Scientist: The target is RNA 2',3'-cyclic phosphodiesterase from unclassified Gammaproteobacteria.

Target sequence: MPSEGRQRLFFALWPDTAVRARLARLARGSCERPVPACNLHLTLVFLGSQDAGRRRCLERMAAGLAGTGPMVLELDRLGCFARARVLWLGPSHPPPALGALAGRLASGAAACGIETEKRPFVPHVTLSRKEKNPRQGAVSEVIRWRVGSFVLAESLSARGGVRYEVRARWPL

Starting minibinder: MVTINAKLVKAKIKKVQGRPLTELKFKDKKGRIYKAFIFKEDGIAYIFLAYNGDIIDMARIRLNQ

Predicted complex (target, then binder):
Amino acid sequence: MPSEGRQRLFFALWPDTAVRARLARLARGSCERPVPACNLHLTLVFLGSQDAGRRRCLERMAAGLAGTGPMVLELDRLGCFARARVLWLGPSHPPPALGALAGRLASGAAACGIETEKRPFVPHVTLSRKEKNPRQGAVSEVIRWRVGSFVLAESLSARGGVRYEVRARWPL
Amino acid sequence: MVTINAKLVKAKIKKVQGRPLTELKFKDKKGRIYKAFIFKEDGIAYIFLAYNGDIIDMARIRLNQ
């Protein structure tokens, strides 16, 4: 089996049209350089560059972890990763199911022979990169996101940055 | 259902995101290596049987049911 055709993969929560529109509006009101609306997402597990065989393993694994029930995120706080100048929106009180899902996916990735990030999971939606004067603190209007699925997404190079494509989806 | 005739040759516990992951290594009579990965979350045990870095079978066990 050739190892060419590697894909940069990650598991994520992908907002529906209504939630995406609200996130994009908040980003425009909070950021000088908001990310494109189509790029808005919440990453669960970075998987790195993987060949087709590892991708098939990840898809079989994810199917085994599906069906645990939906959850609600209340995205209520702007924060910043200062060294990268990333402005993000996140939940002050993430439901326990969110970390549990990220943890299960990381353990399942290990079963596919994939090592994942060792730093703790910090749930967030990136709103802007290289923000010079990031606002932080509670937002005036909380974005409530009922999450009923998770995805395997691919990171692709594009003119002027990065784009993402959803490659597979599983219900919660 | 898959039945594999093999011997357990190693067991270890790793940590992934601070969570224990049990890895069992089995070897069959032809020297092929199989692994089982076991972890628990929210009262469910997940078991993945792997061969050549791919999952060939899996199960979920609801604990205390």

All structures and binding effects here are computed predictions rather than measurements.

What does the first step, G53->W with R60->L, do for the binder?

Colleague: Predicted affinity holds level, so the starting design remains the incumbent. The loop tryptophan rests against target R54 and G113, while leucine loses binder R60's hydrogen bond to the target A66 backbone. Gain and loss may cancel.

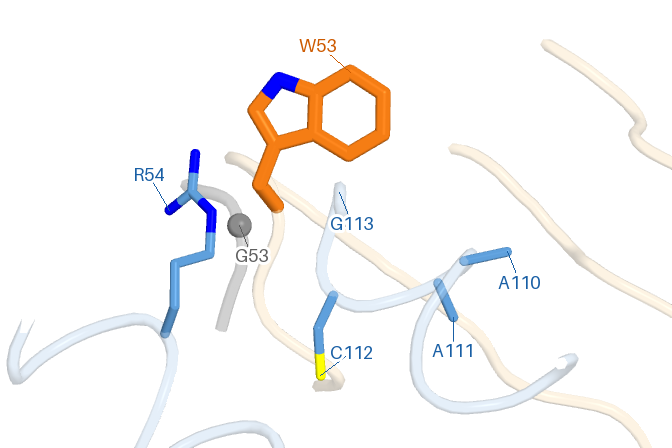
G53->W near target R54 and G113, with the old side chain gray, the new orange and target residues blue. These views use one predicted model apiece and draw its polar contacts as dashes; the description keeps to bonds found in a majority of the models.

Scientist: What about M58->L with R60->M, both in strand 5?

Colleague: The modelled interaction is about as strong as before, and neither is kept. Binder residue 58 shifts from target R60 to G64, and methionine cannot replace arginine's bond to target A66.

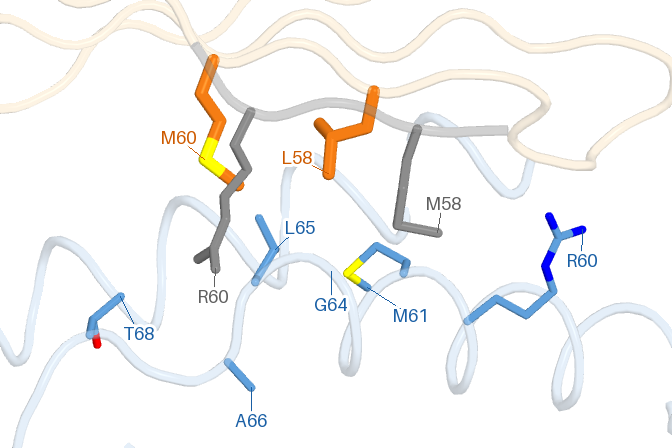
M58->L and R60->M beside target R60, G64 and A66.

Scientist: And L21->I with M58->Q?

Colleague: Predicted affinity hardly moves, so the incumbent stays. Isoleucine in strand 2 settles against target S107, and glutamine trades packing against target R60 for a hydrogen bond to its backbone.

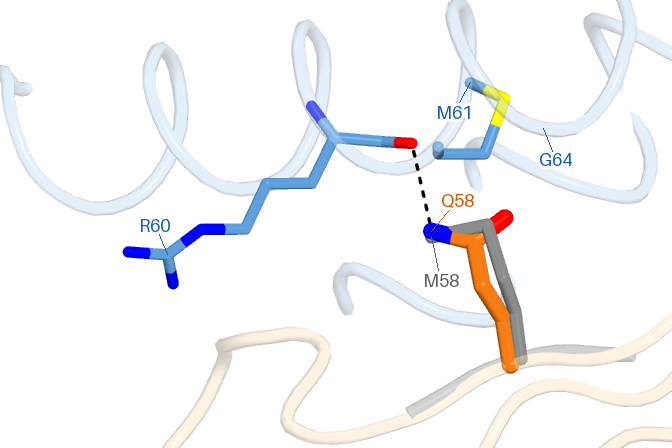
M58->Q near target R60, M61 and G64.

Scientist: How does V16->L with F37->K fare?

Colleague: It is a far poorer predicted binder and is dropped. Originally V16 touches target A106 and F37 touches target A111. The variant cannot be placed reliably, so its contacts are unknown. Charged lysine may suit that nonpolar patch badly, but leucine could also be responsible.

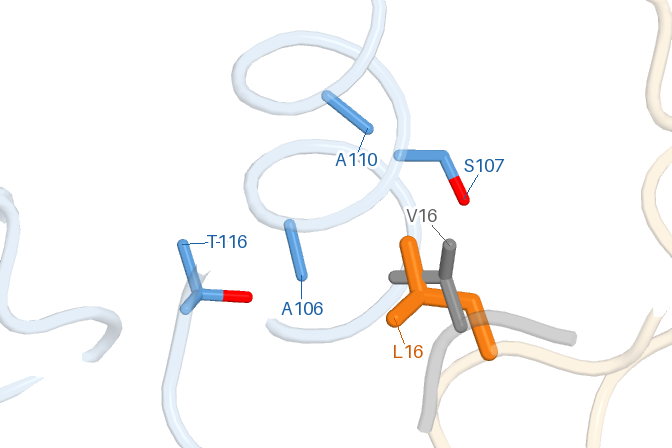
V16->L near target A106, S107 and A110.

Scientist: What happens with L21->F and Y46->H?

Colleague: Predicted affinity falls sharply, and both are discarded. Phenylalanine reaches target A110, while histidine in strand 4 keeps target R104 but loses L65. Binder Q17 also switches backbone partners. These shifts don't clearly explain so large a fall.

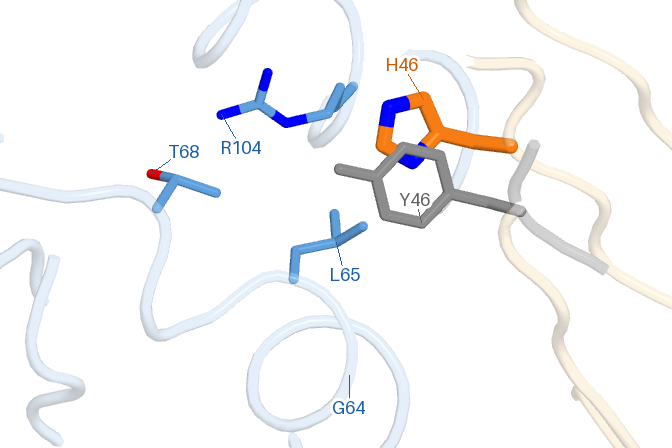
Y46->H beside target L65 and R104.

Scientist: And F37->M with F48->Y?

Colleague: The modelled interaction gets weaker, so the incumbent stands. Methionine still touches target A111. Tyrosine adds a hydrogen bond to the target M61 backbone but loses contact with L65. Neither change can be blamed alone.

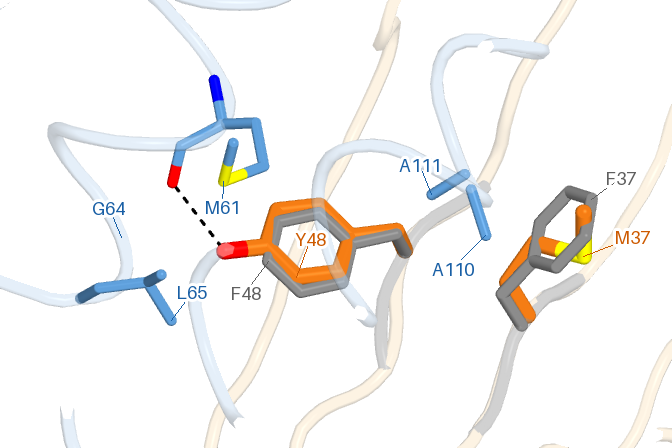
F37->M and F48->Y near target M61, L65 and A111.

Scientist: What comes of R19->E with L21->M, in strand 2?

Colleague: Predicted affinity falls steeply, and neither is adopted. R19 normally bonds to the target G99 backbone and lies against G103, while L21 only grazes the target. Glutamate cannot donate that bond, but with no dependable pose for the variant, the cause is uncertain.

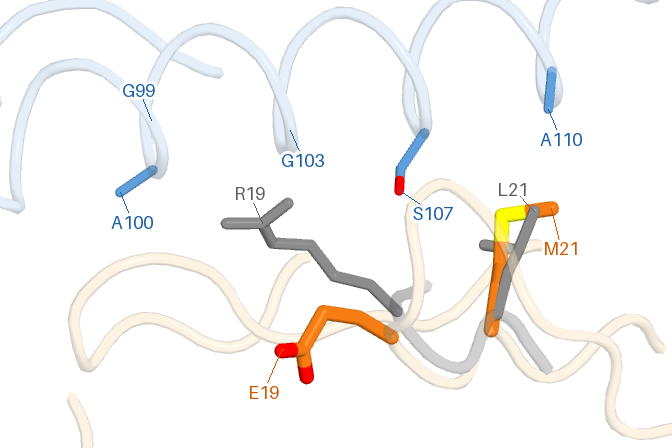
R19->E and L21->M laid onto the earlier design's pose, near target G99, G103 and S107.

Scientist: How about F37->Y with E41->L?

Colleague: It is a comparable predicted binder, leaving the incumbent in place. Tyrosine keeps the contact with target A111. Leucine retains target A100 and R104 and adds G103, but binder Q17 loses hydrogen bonds, perhaps offsetting that.

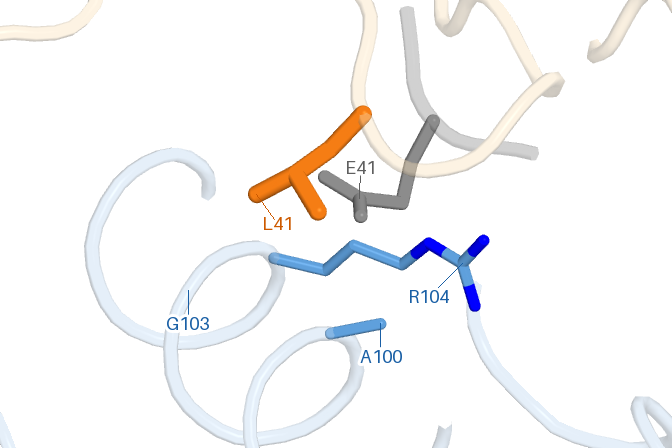
E41->L beside target A100, G103 and R104.

Scientist: And I55->V with Q65->R?

Colleague: Predicted affinity is essentially unchanged, and neither carries forward. The smaller valine keeps target C57 and exchanges M61 and C112 for A111. Binder residue 65 has no lasting target contact either way.

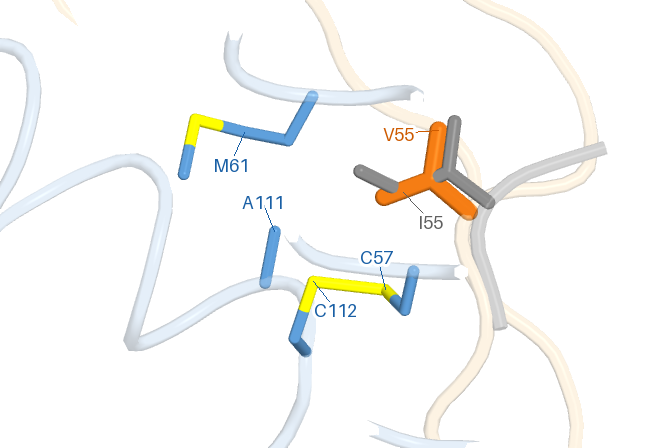
I55->V among target C57, M61, A111 and C112.

Scientist: What do E41->Y and G53->N give?

Colleague: Predicted affinity rises, and this becomes the incumbent. Tyrosine in strand 3 keeps glutamate's contacts with target A100 and R104, lies over G103, and hydrogen-bonds to the G103 backbone and to S107. Asparagine meets target R54, C112 and G113, where glycine hardly made contact. A flat ring plausibly suits the helix surface that glycine leaves open, though either change could supply the gain.

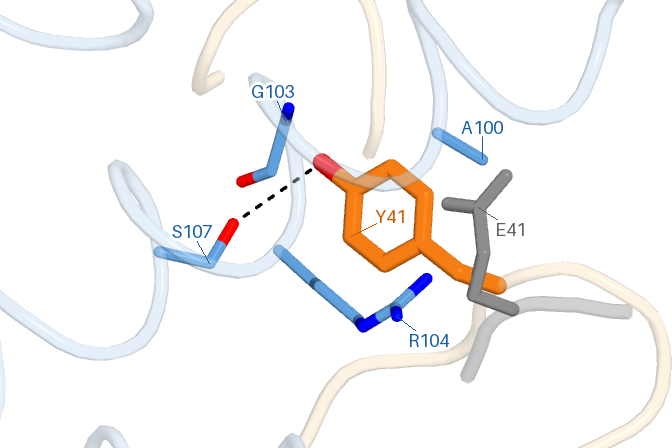
E41->Y near target A100, G103, R104 and S107.

Scientist: On that design, what about F37->W with R60->M?

Colleague: The modelled interaction gets much weaker, so both are dropped. In the incumbent, F37 covers target A110 and A111, and binder R60 bonds to the backbone of target G64 and A66. No trustworthy pose emerges. Since R60->M is tolerated in an earlier pairing, tryptophan's bulk is the likelier cause.

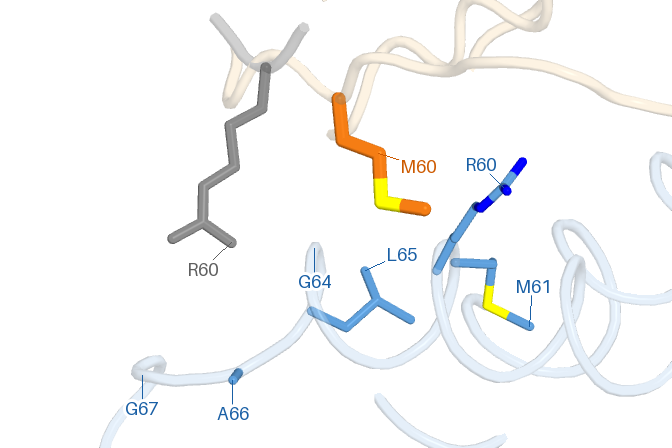
Binder R60->M near target G64, L65 and A66.

Scientist: And F37->Q with I55->L?

Colleague: This is a much poorer predicted binder, and the incumbent stays. Glutamine keeps target A110 and A111 and even bonds to their backbone, while leucine loses target A111. Burying an amide or altering the branching at 55 may be costly, but the contacts don't settle it.

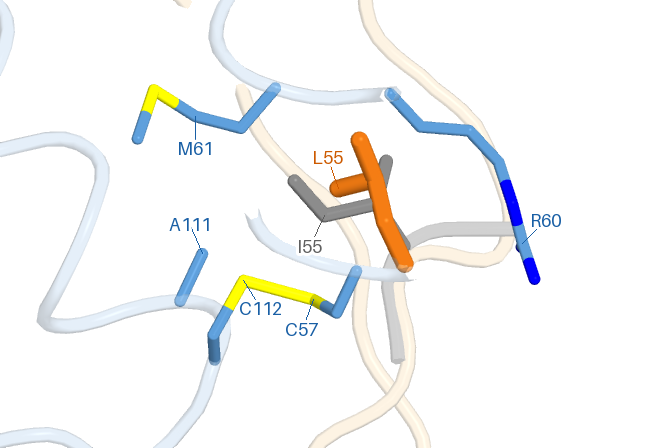
I55->L beside target C57, M61 and A111.

Scientist: How does F48->Y fare alongside N53->M?

Colleague: Predicted affinity stays about level, and neither is kept. Tyrosine again bonds to the target M61 backbone, this time retaining L65, which may be why it is tolerated. Methionine keeps target R54 but gives up C112 and G113.

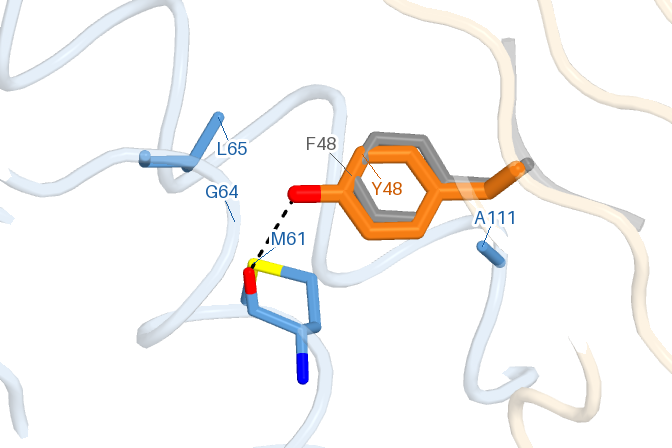
F48->Y near target M61, L65 and A111.

Scientist: What about Y41->Q with N53->G?

Colleague: The modelled interaction gets weaker, so Y41 and N53 remain. Glutamine touches target A100 and R104 without tyrosine's bonds to G103 and S107, and glycine surrenders the loop's packing. Both losses may contribute.

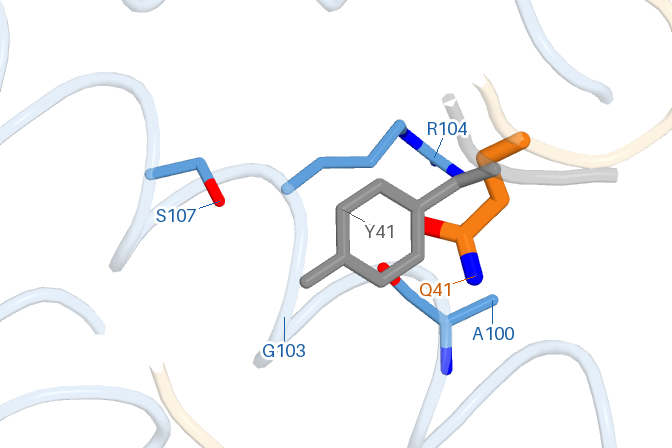
Y41->Q beside target A100, G103, R104 and S107.

Scientist: And F37->N with Y41->S?

Colleague: It is a similar predicted binder, and the incumbent holds. Asparagine keeps target A111 but loses A110. Serine covers less helix but hydrogen-bonds to target R104, which also gains a salt bridge with binder D42. Those polar contacts may compensate for the missing rings.

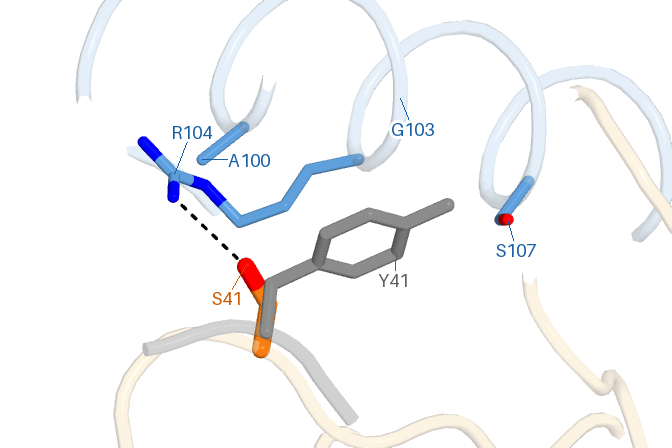
Y41->S near target G103, R104 and S107.

Scientist: What follows from F48->W with I55->V?

Colleague: Predicted affinity falls, and the pair is set aside. Tryptophan exchanges target A111 for G108, while valine loses packing against target C57, R60 and M61. Valine is tolerated earlier, so the larger ring, or the combination, may be responsible.

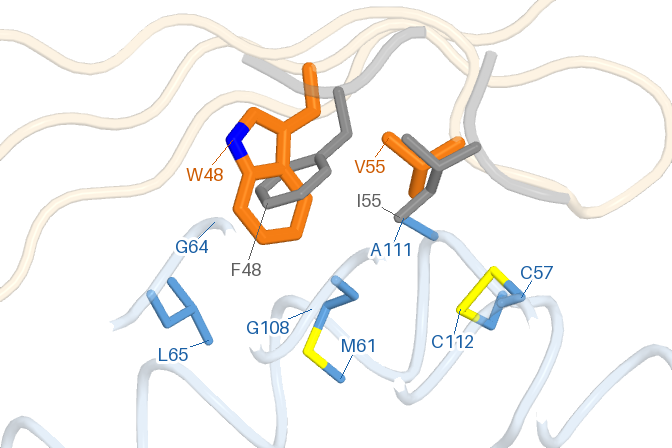
F48->W and I55->V among target C57, M61, G108 and A111.

Scientist: How about F39->K with Y46->A?

Colleague: The modelled interaction is about equally strong, and neither is adopted. Both positions lose target L65 but keep R104. Lysine in strand 3 also lies along target G103 and S107, its aliphatic stem perhaps standing in for the ring.

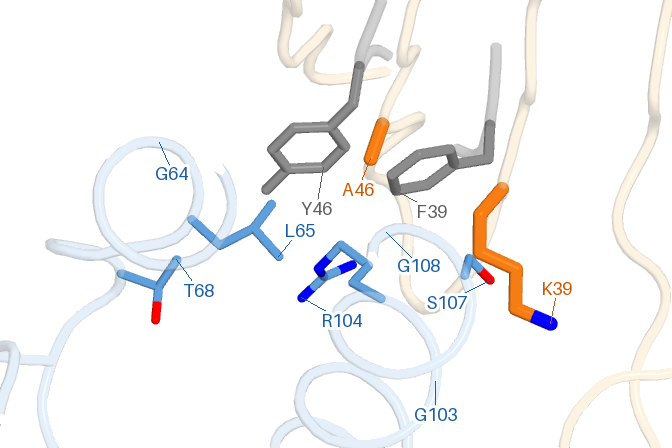
F39->K and Y46->A near target L65, G103, R104 and S107.

Scientist: And R19->M with Y46->T?

Colleague: Predicted affinity rises, making this the incumbent. R19 has no persistent contact in the preceding incumbent, whereas methionine rests on target G103. Threonine replaces tyrosine's packing against target L65 and R104 with a hydrogen bond to R104. Binder Q17 now pairs backbone to backbone with target E117 and F121. Nonpolar cover for glycine and a hydroxyl partner for arginine may both help, but their shares are unresolved.

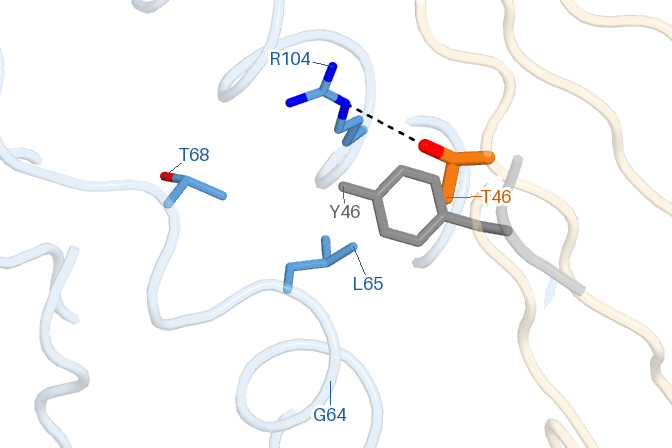
Y46->T beside target L65 and R104.

Scientist: Which design is best overall?

Colleague: This one, carrying R19->M, E41->Y, Y46->T and G53->N. It is a far better predicted binder than the start, with a confidently modelled interface.

Final sequence: MVTINAKLVKAKIKKVQGMPLTELKFKDKKGRIYKAFIFKYDGIATIFLAYNNDIIDMARIRLNQ

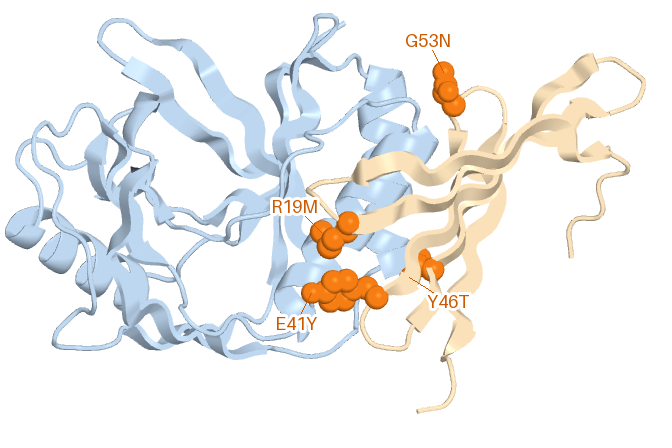
The final complex, target pale blue and binder pale orange, with side chains that differ from the start as orange spheres.

Scientist: What does this target want from a binder?

Colleague: The predictions favor a largely nonpolar sheet laid across its helices. Binder F48 and I55 cover the patch around target M61, G108 and A111, flanked by F37 on target A110 and A111, and V16 on target A106. Binder M19 and F39 cover target G103, while Y41 ends up against target P96, G99 and A100, without its earlier hydrogen bonds.

Around that core, they favor polar anchors: a small hydroxyl residue at 46 for target R104, asparagine at 53 beside target R54 and G113, and the Q17–G18 loop bonding to the backbone of target loop E117–F121. Binder positions 39, 58 and 65 look more permissive.

Because the changes come in pairs, the cautions are tentative. The predictions favor avoiding lysine, tryptophan or glutamine at 37, although tyrosine and asparagine are tolerated there. They also argue against glutamate at 19, F21 together with H46, and a bulkier ring at 48 combined with a shorter side chain at 55.